Nanobody designs against a DUF559 domain-containing protein

The target is a DUF559 domain-containing protein from Pseudomonadota.

Target sequence: MTKEPTDFARQLRQRETHAEKLLWKRLRGGRLDGLKFRRQHPVGRYFADFACESARLIVELDGGVHDQDDTHLNDHVRQQEIEALGWFVLRFRNEQVTVALDTVLDAIRVQAQMAVTVSSHPPVG

Starting nanobody, numbered sequentially along the chain rather than by an antibody scheme: QVQLQESGGGLVQAGGSLRLSCTASGRTDSINIMGWFRQAPGKDREFVAAIRWSGGRTDNAGSVKGRFTISRDNAKNTVYLQMNSLKPEDTAVYYCAALVLNPGPSGQTKIYWGQGTQVTVSS

Modelled complex:
Amino acid sequence: MTKEPTDFARQLRQRETHAEKLLWKRLRGGRLDGLKFRRQHPVGRYFADFACESARLIVELDGGVHDQDDTHLNDHVRQQEIEALGWFVLRFRNEQVTVALDTVLDAIRVQAQMAVTVSSHPPVG
Amino acid sequence: QVQLQESGGGLVQAGGSLRLSCTASGRTDSINIMGWFRQAPGKDREFVAAIRWSGGRTDNAGSVKGRFTISRDNAKNTVYLQMNSLKPEDTAVYYCAALVLNPGPSGQTKIYWGQGTQVTVSS
């Protein structure tokens, strides 16, 4: 059983998974307006933290300032590629989830409801 | 840096109507969605209605469909909630919200909240 580098990565992941666990507890089982979310959903070459296919909505949680200088460039490229595949991305910091979970859920609900209706009726003009 | 100011709350009898207003100021050109939430005593805050800033598409919670209409004054950064056929269970503090969906390199979703306006529906 190897513990050195995988244990460090596991400990970092455990801090980030606290926010993920809090959010998942509220999203699972269609608890947010019946929207079906999946965790670690494959999208292109990436895995989305949470994805709702009916709303074409991805929710990503970031570790805040701990996501070093390279986060800006990688997040931009990742988001553009995911959006090119037809998804809309909402990004939250982990502390938004831990401190203001209901606000995070409100934002997810609003975007998902509006996105679902758009996909069923293409615009005229 | 978005500030929201609600107005129009008050006391109304069941079956009546009321119109709420919310005016946004500050960095309003970054707002993607505006909407209304409400919170009754002892209950969680719940979604009421929202309008997308671009294109004007709207959505309403099922409990208020057919009774409440959200609209926008495109010149004034103001949204309205027209509440018709009011019921005692509509009694709540109504909060205006603005969503900024910033996809830039530091892109984070932010919600700005107003201070709330009380709506009381008596039987």

All structures and outcomes here are computed predictions of the binding interface, not measurements.

Round 1. I33V shortens the binder's Ile33, a CDR1 residue that rests against Val110 and Met114 on a target helix. The mutation is predicted to weaken binding and is set aside. No reliable bound arrangement emerges, so new contacts cannot be read. The starting interface may be fragile enough for one methyl group to matter.

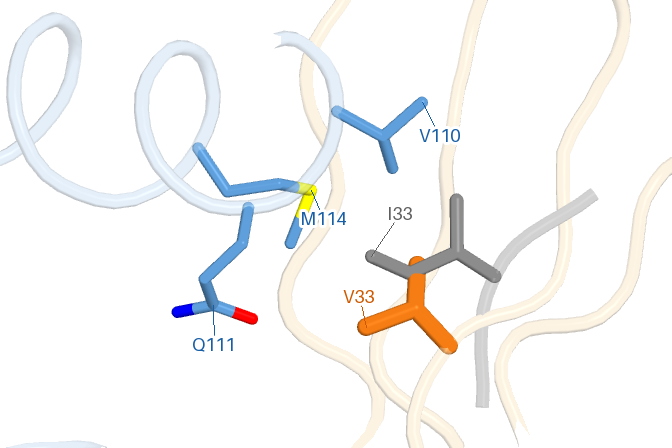
I33V beside target Val110, Gln111 and Met114, with the old side chain in gray, the new one in orange and target residues in blue. Throughout, dashed lines are the polar contacts of just the one model drawn; the text counts only contacts that most of the models share.

Round 2. I33V is paired with A50L, which enlarges a CDR2 alanine that only grazes the same target residues, Val110 and Met114. The pair scores below the starting design, again without a dependable placement. Leucine evidently does not make up for the shorter valine, though its own effect is unknown.

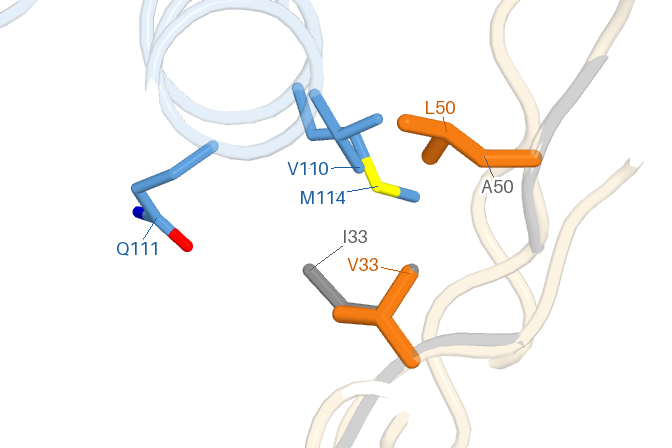
I33V and A50L, overlaid on the earlier design's pose, near target Val110, Gln111 and Met114.

Round 3. S106D and T109D put two acids into CDR3. Binder Ser106 brushes target His72, while binder Thr109 lies against target Leu90 and Phe92 and makes backbone hydrogen bonds to Arg91 and Gln96. This variant is less likely to bind, by the model, and its position is uncertain. A charge against hydrophobic strand residues could be costly, but the two mutations cannot be separated.

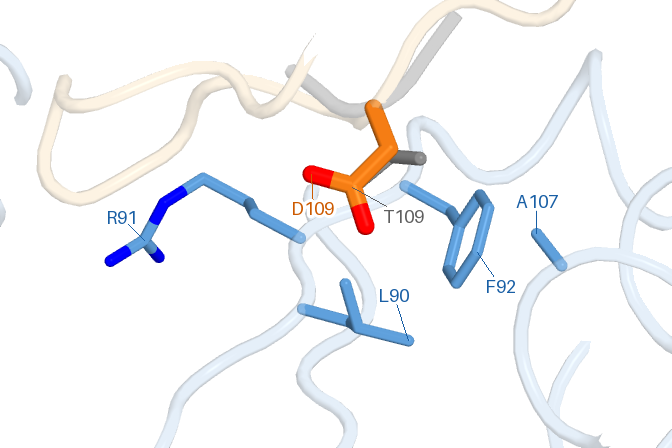
T109D, with the variant superposed on the earlier pose, near target Leu90, Arg91, Phe92 and Ala107.

Round 4. T109V alone swaps the hydroxyl of that threonine for a methyl, beside target Leu90, Arg91 and Phe92. The change is computed to be unfavorable, and no convincing complex forms. Since valine has nearly the same shape, the hydroxyl probably matters, perhaps by steadying the loop against the target strand.

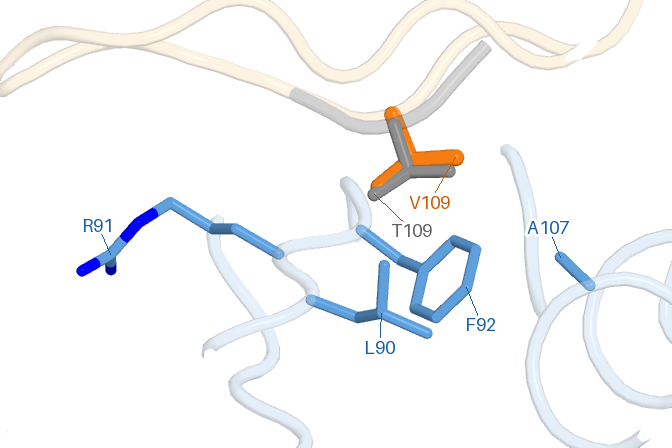
T109V near target Leu90, Arg91, Phe92 and Ala107.

Round 5. I33A removes most of the side chain that meets target Val110 and Met114. It is expected to reduce affinity, and the model cannot place the binder with confidence. As with valine, lost hydrophobic support in the starting design is a plausible cause.

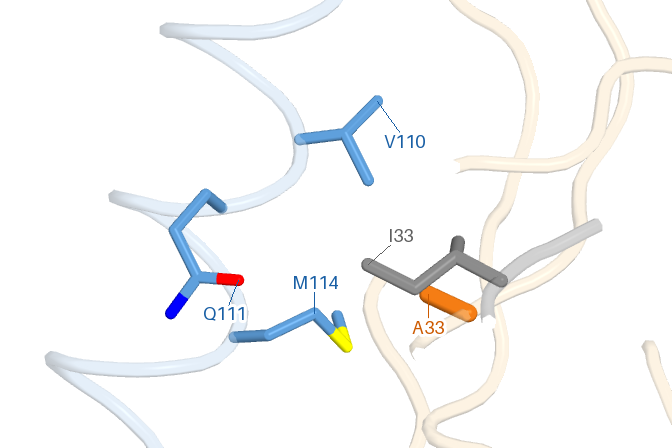
I33A beside target Val110, Gln111 and Met114.

Round 6. L101F puts an aromatic ring in place of the CDR3 leucine that contacts target Phe88 and Leu90. It scores below the starting design, which remains the current lead. The rigid ring may fit this strand surface poorly, but there is no trustworthy pose to confirm that.

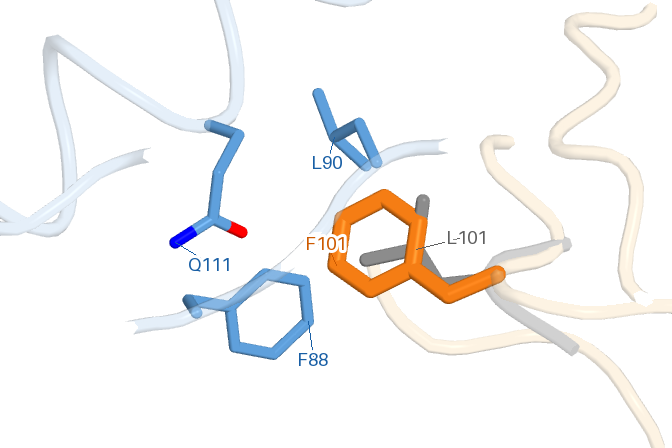
L101F near target Phe88, Leu90 and Gln111.

Round 7. D59N neutralizes a CDR2 aspartate at the fringe of target Gln113 and Met114, and G107L adds a side chain to a CDR3 glycine whose backbone hydrogen-bonds to target Arg91. Together they are predicted to strengthen binding, and the variant becomes the current lead. Asn59 hydrogen-bonds to the target's Gln113 backbone and to Thr117. Leu107 gives up the Arg91 bond and settles against target His76 and Gln79, while binder Phe47 and Arg57 lose some packing. Either the amide's ability to donate hydrogen bonds or the added nonpolar surface could explain the gain.

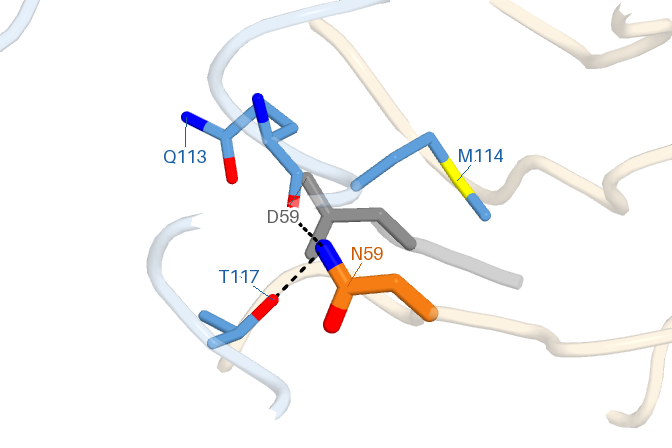
D59N near target Gln113, Met114 and Thr117.

Round 8. I33V returns on the current lead, where Ile33 touches target Val110, Gln111 and Met114. Predicted binding is about unchanged, so isoleucine stays. Valine keeps Val110 and Met114 and loses only Gln111. The contrast with round 1 suggests that an interface with more support elsewhere can absorb a small trim here.

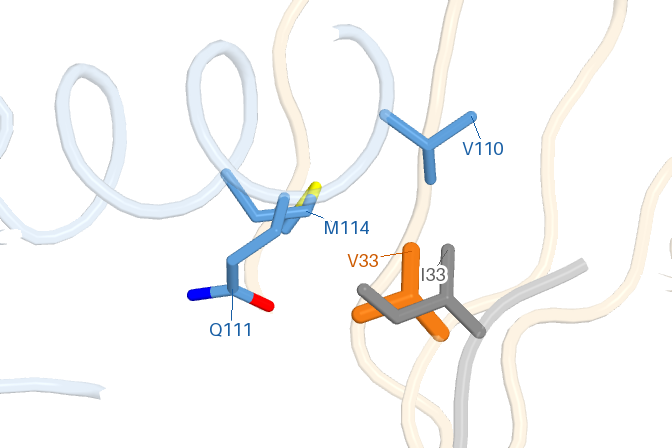
I33V on the current lead, beside target Val110, Gln111 and Met114.

Round 9. I111L moves the branch point of a CDR3 side chain lying on target Thr103, Asp106 and Ala107. It is expected to enhance affinity greatly and is carried forward. Leucine touches the same three residues, and the binder's framework Trp113 gains a hydrogen bond to target Thr103, while binder Ile33 and Asn59 each shed a packing contact. Leucine may let the binder seat better on the helix, though the contacts hardly explain so large an effect.

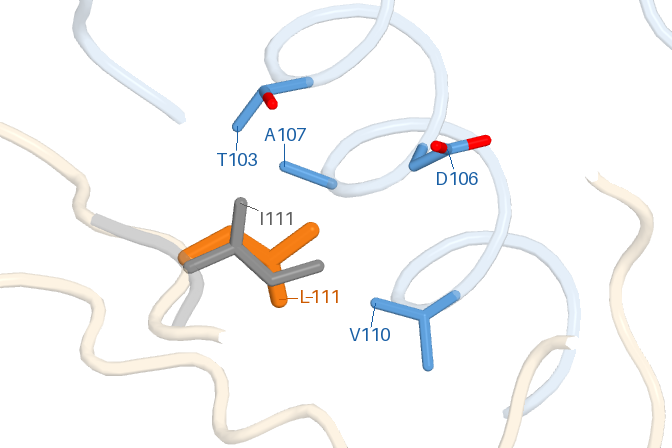
I111L against target Thr103, Asp106, Ala107 and Val110.

Round 10. R57S shortens a CDR2 arginine that lies along target Met114 and Val116. The variant scores level with the current lead and is not kept. Serine scarcely reaches Met114, while binder Ile33 regains target Val110. The arginine's packing at this edge appears dispensable.

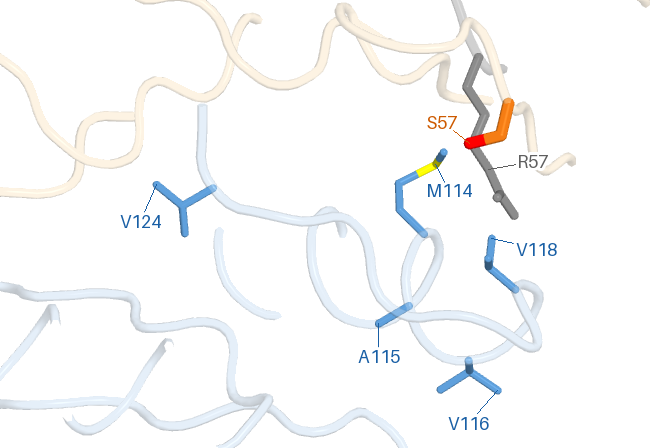
R57S near target Met114, Ala115 and Val116.

Round 11. L107F changes the CDR3 leucine resting on target Asp75, His76 and Gln79. The model finds little difference, and leucine is retained. Phenylalanine covers His76 and Gln79 but not Asp75, suggesting that this helix surface accepts either bulky hydrophobic shape.

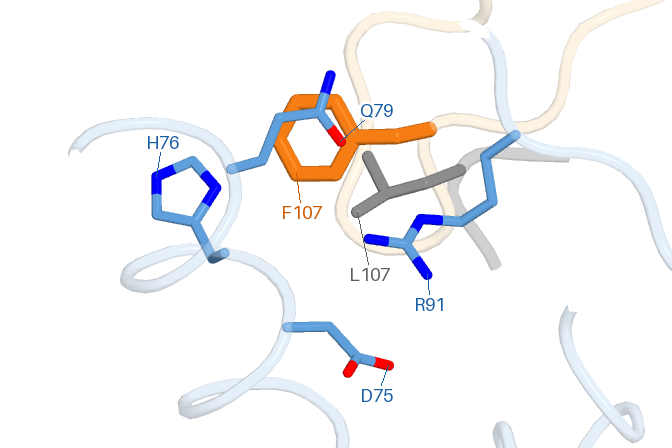
L107F near target Asp75, His76, Gln79 and Arg91.

Round 12. K110D reverses the charge of a CDR3 lysine that has no consistent contact with the target. This is computed to be favorable and joins the current lead. The aspartate hydrogen-bonds to target Gln96. Elsewhere, binder Arg52 bonds to target Gln111, the Gly104 backbone bonds to target His76, and Leu101 meets target Phe88, while Ile33 leaves target Gln111. A short hydrogen-bond acceptor probably anchors the loop, and removing a positive charge near the target's arginines may also help.

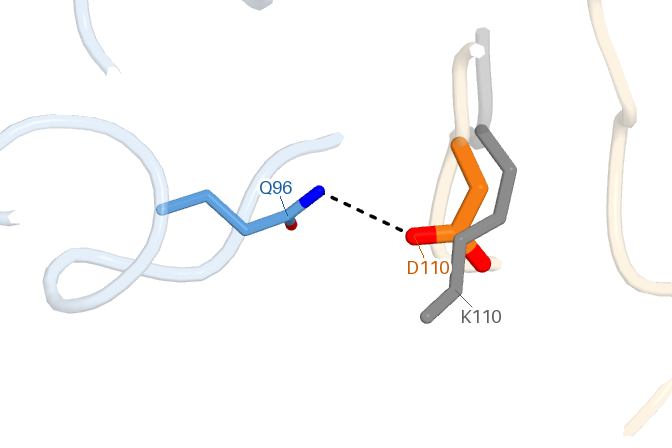
K110D beside target Gln96.

Round 13. I33H places a polar ring where isoleucine meets target Val110 and Met114. It is predicted to weaken binding sharply and is dropped. Histidine keeps both contacts and even hydrogen-bonds to target Gln111. However, binder Arg52 loses its Gln111 bond and its Met114 contact, and binder Phe47 comes off target Val110. The ring seems to win its bond by displacing its neighbors.

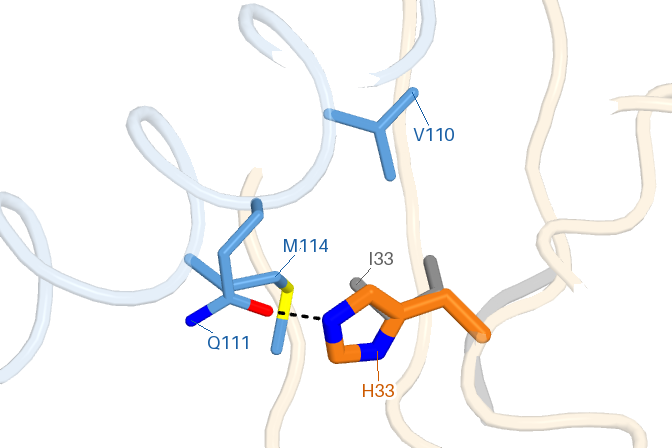
I33H beside target Val110, Gln111 and Met114.

Round 14. N59S shrinks the asparagine that now touches target Gln113 and hydrogen-bonds to both its backbone and side chain. Expected affinity holds steady, and Asn59 stays. Serine reproduces all these interactions, so either small, neutral polar group appears to serve.

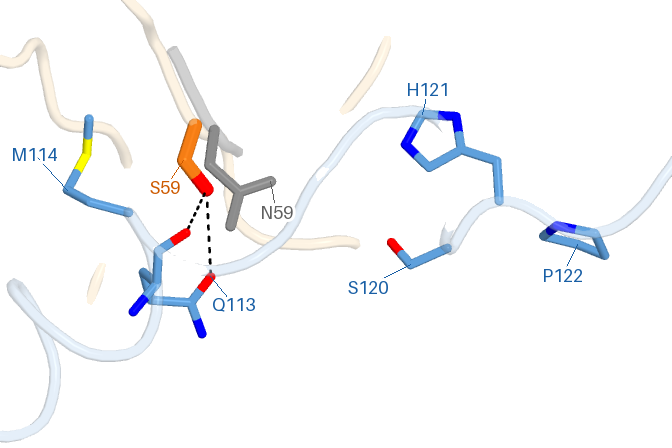
N59S near target Gln113 and Met114.

Round 15. Q108T shortens a CDR3 glutamine that contacts target Arg93 and Gln96 and hydrogen-bonds to the latter. The result is computed to be roughly neutral and is not adopted. Threonine keeps only Arg93. Binder Gly104 loses its bond to target His76, while Thr109 picks up target Leu90. The glutamine's bond to Gln96 seems to add little.

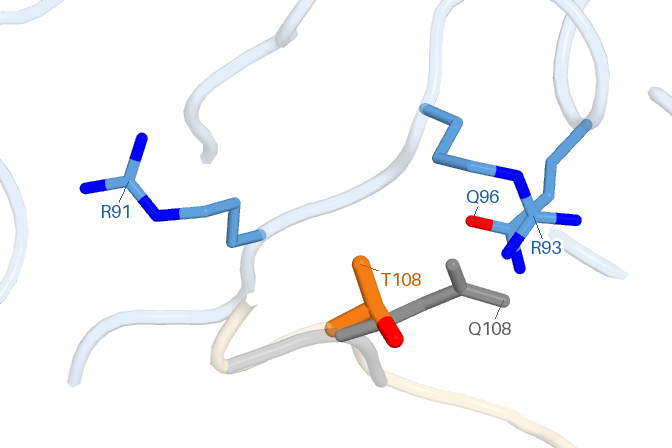
Q108T near target Arg91, Arg93 and Gln96.

Round 16. N59F replaces the asparagine bonded to target Gln113, and P105R replaces a CDR3 proline that rests on target His72 and makes backbone hydrogen bonds to His72 and His76. The pair scores below the current lead and is discarded. Phe59 lies against target Gln113 and Thr117 without hydrogen bonds. Arg105 forms a salt bridge with target Asp69 but loses the His76 bond, and binder Leu99 slips off target Val110. Lost hydrogen bonds or a looser loop could be responsible, and neither mutation is isolated.

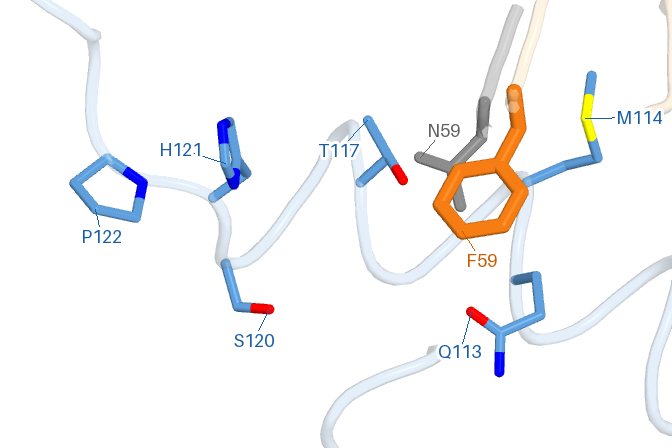
N59F near target Gln113, Met114 and Thr117.

Round 17. S106A and Q108S trim two CDR3 residues: the serine that skims target His72 and Arg91, and the glutamine on target Arg93 and Gln96. The variant is about as likely to bind, by the model, so the current lead stands. Ala106 sits against His72, while Ser108 retains only a glancing contact with Arg91. This again suggests that the glutamine is not essential.

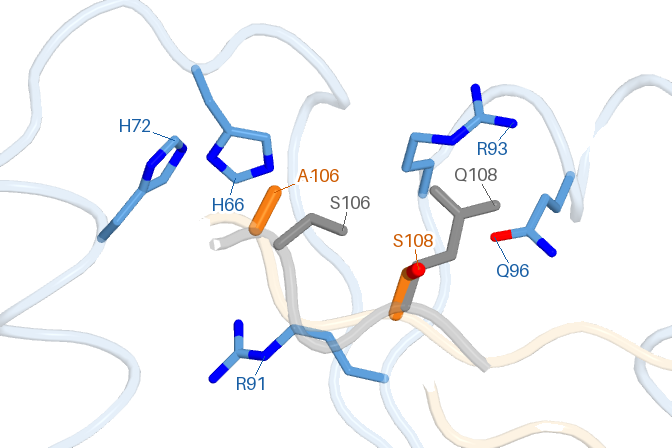
S106A and Q108S near target His72, Arg91, Arg93 and Gln96.

Round 18. N32L changes a CDR1 asparagine just within reach of target Phe88, and S106R enlarges the serine near target His72 and Arg91. The combination is expected to reduce affinity and is not kept. Leu32 remains marginal to Phe88. Arg106 forms salt bridges with target Asp62 and Asp75 and hydrogen bonds with Thr71 and Arg91. Meanwhile, binder Leu101, Gly104 and Gln108 lose contacts with target Phe88, His76 and Gln96, respectively. Reaching the acids may pull CDR3 out of place, although N32L could also contribute.

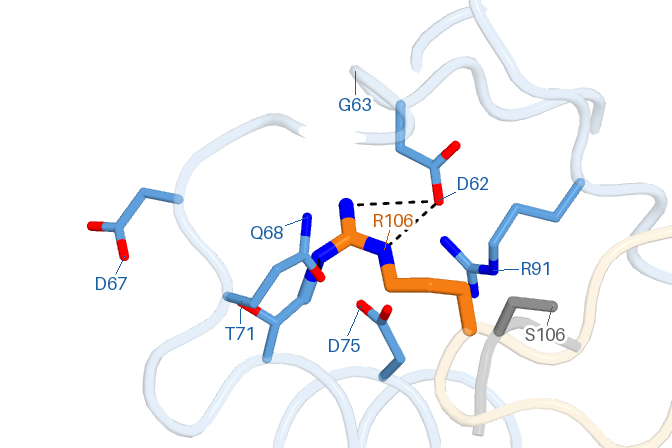
S106R near target Asp62, Thr71, Asp75 and Arg91.

The best design overall comes from round 12 and carries D59N, G107L, K110D and I111L. It scores far above the starting design, with a confidently predicted interface.

Final sequence: QVQLQESGGGLVQAGGSLRLSCTASGRTDSINIMGWFRQAPGKDREFVAAIRWSGGRTNNAGSVKGRFTISRDNAKNTVYLQMNSLKPEDTAVYYCAALVLNPGPSLQTDLYWGQGTQVTVSS

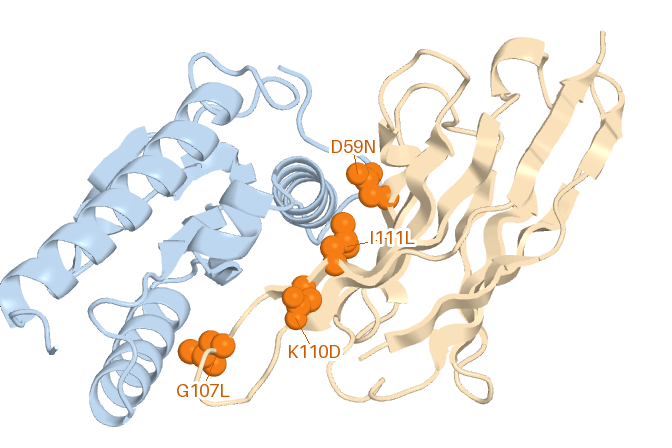
The final complex, with the target in pale blue, the binder in pale orange and side chains that differ from the start as orange spheres.

The predictions favor a largely hydrophobic cover over the target helix from Thr103 to Met114. On the binder, that means leucine at 111, the largest single predicted gain, and an aliphatic side chain at 33, preferably isoleucine. The unmutated Phe37, Phe47, Leu99 and Trp113 complete this surface, and binder Arg45 pairs with target Asp106. A small, neutral hydrogen-bonding residue at binder position 59, asparagine or serine, suits target Gln113.

In CDR3, the model favors Thr109 paired with the target strand at Arg91, Leu101 against target Phe88, aspartate at 110 facing target Gln96, and leucine or phenylalanine at 107 over target His76 and Gln79. Binder positions 57 and 108 tolerate smaller polar residues.

The predictions argue against histidine at 33 and, at least in the starting design, against shrinking Ile33, replacing Thr109 or putting phenylalanine at 101. Arginine at 105 or 106 and aspartate at 106 deserve caution, though each was tested only alongside another mutation. New salt bridges and hydrogen bonds bring no predicted benefit in the variants where neighboring contacts give way to them.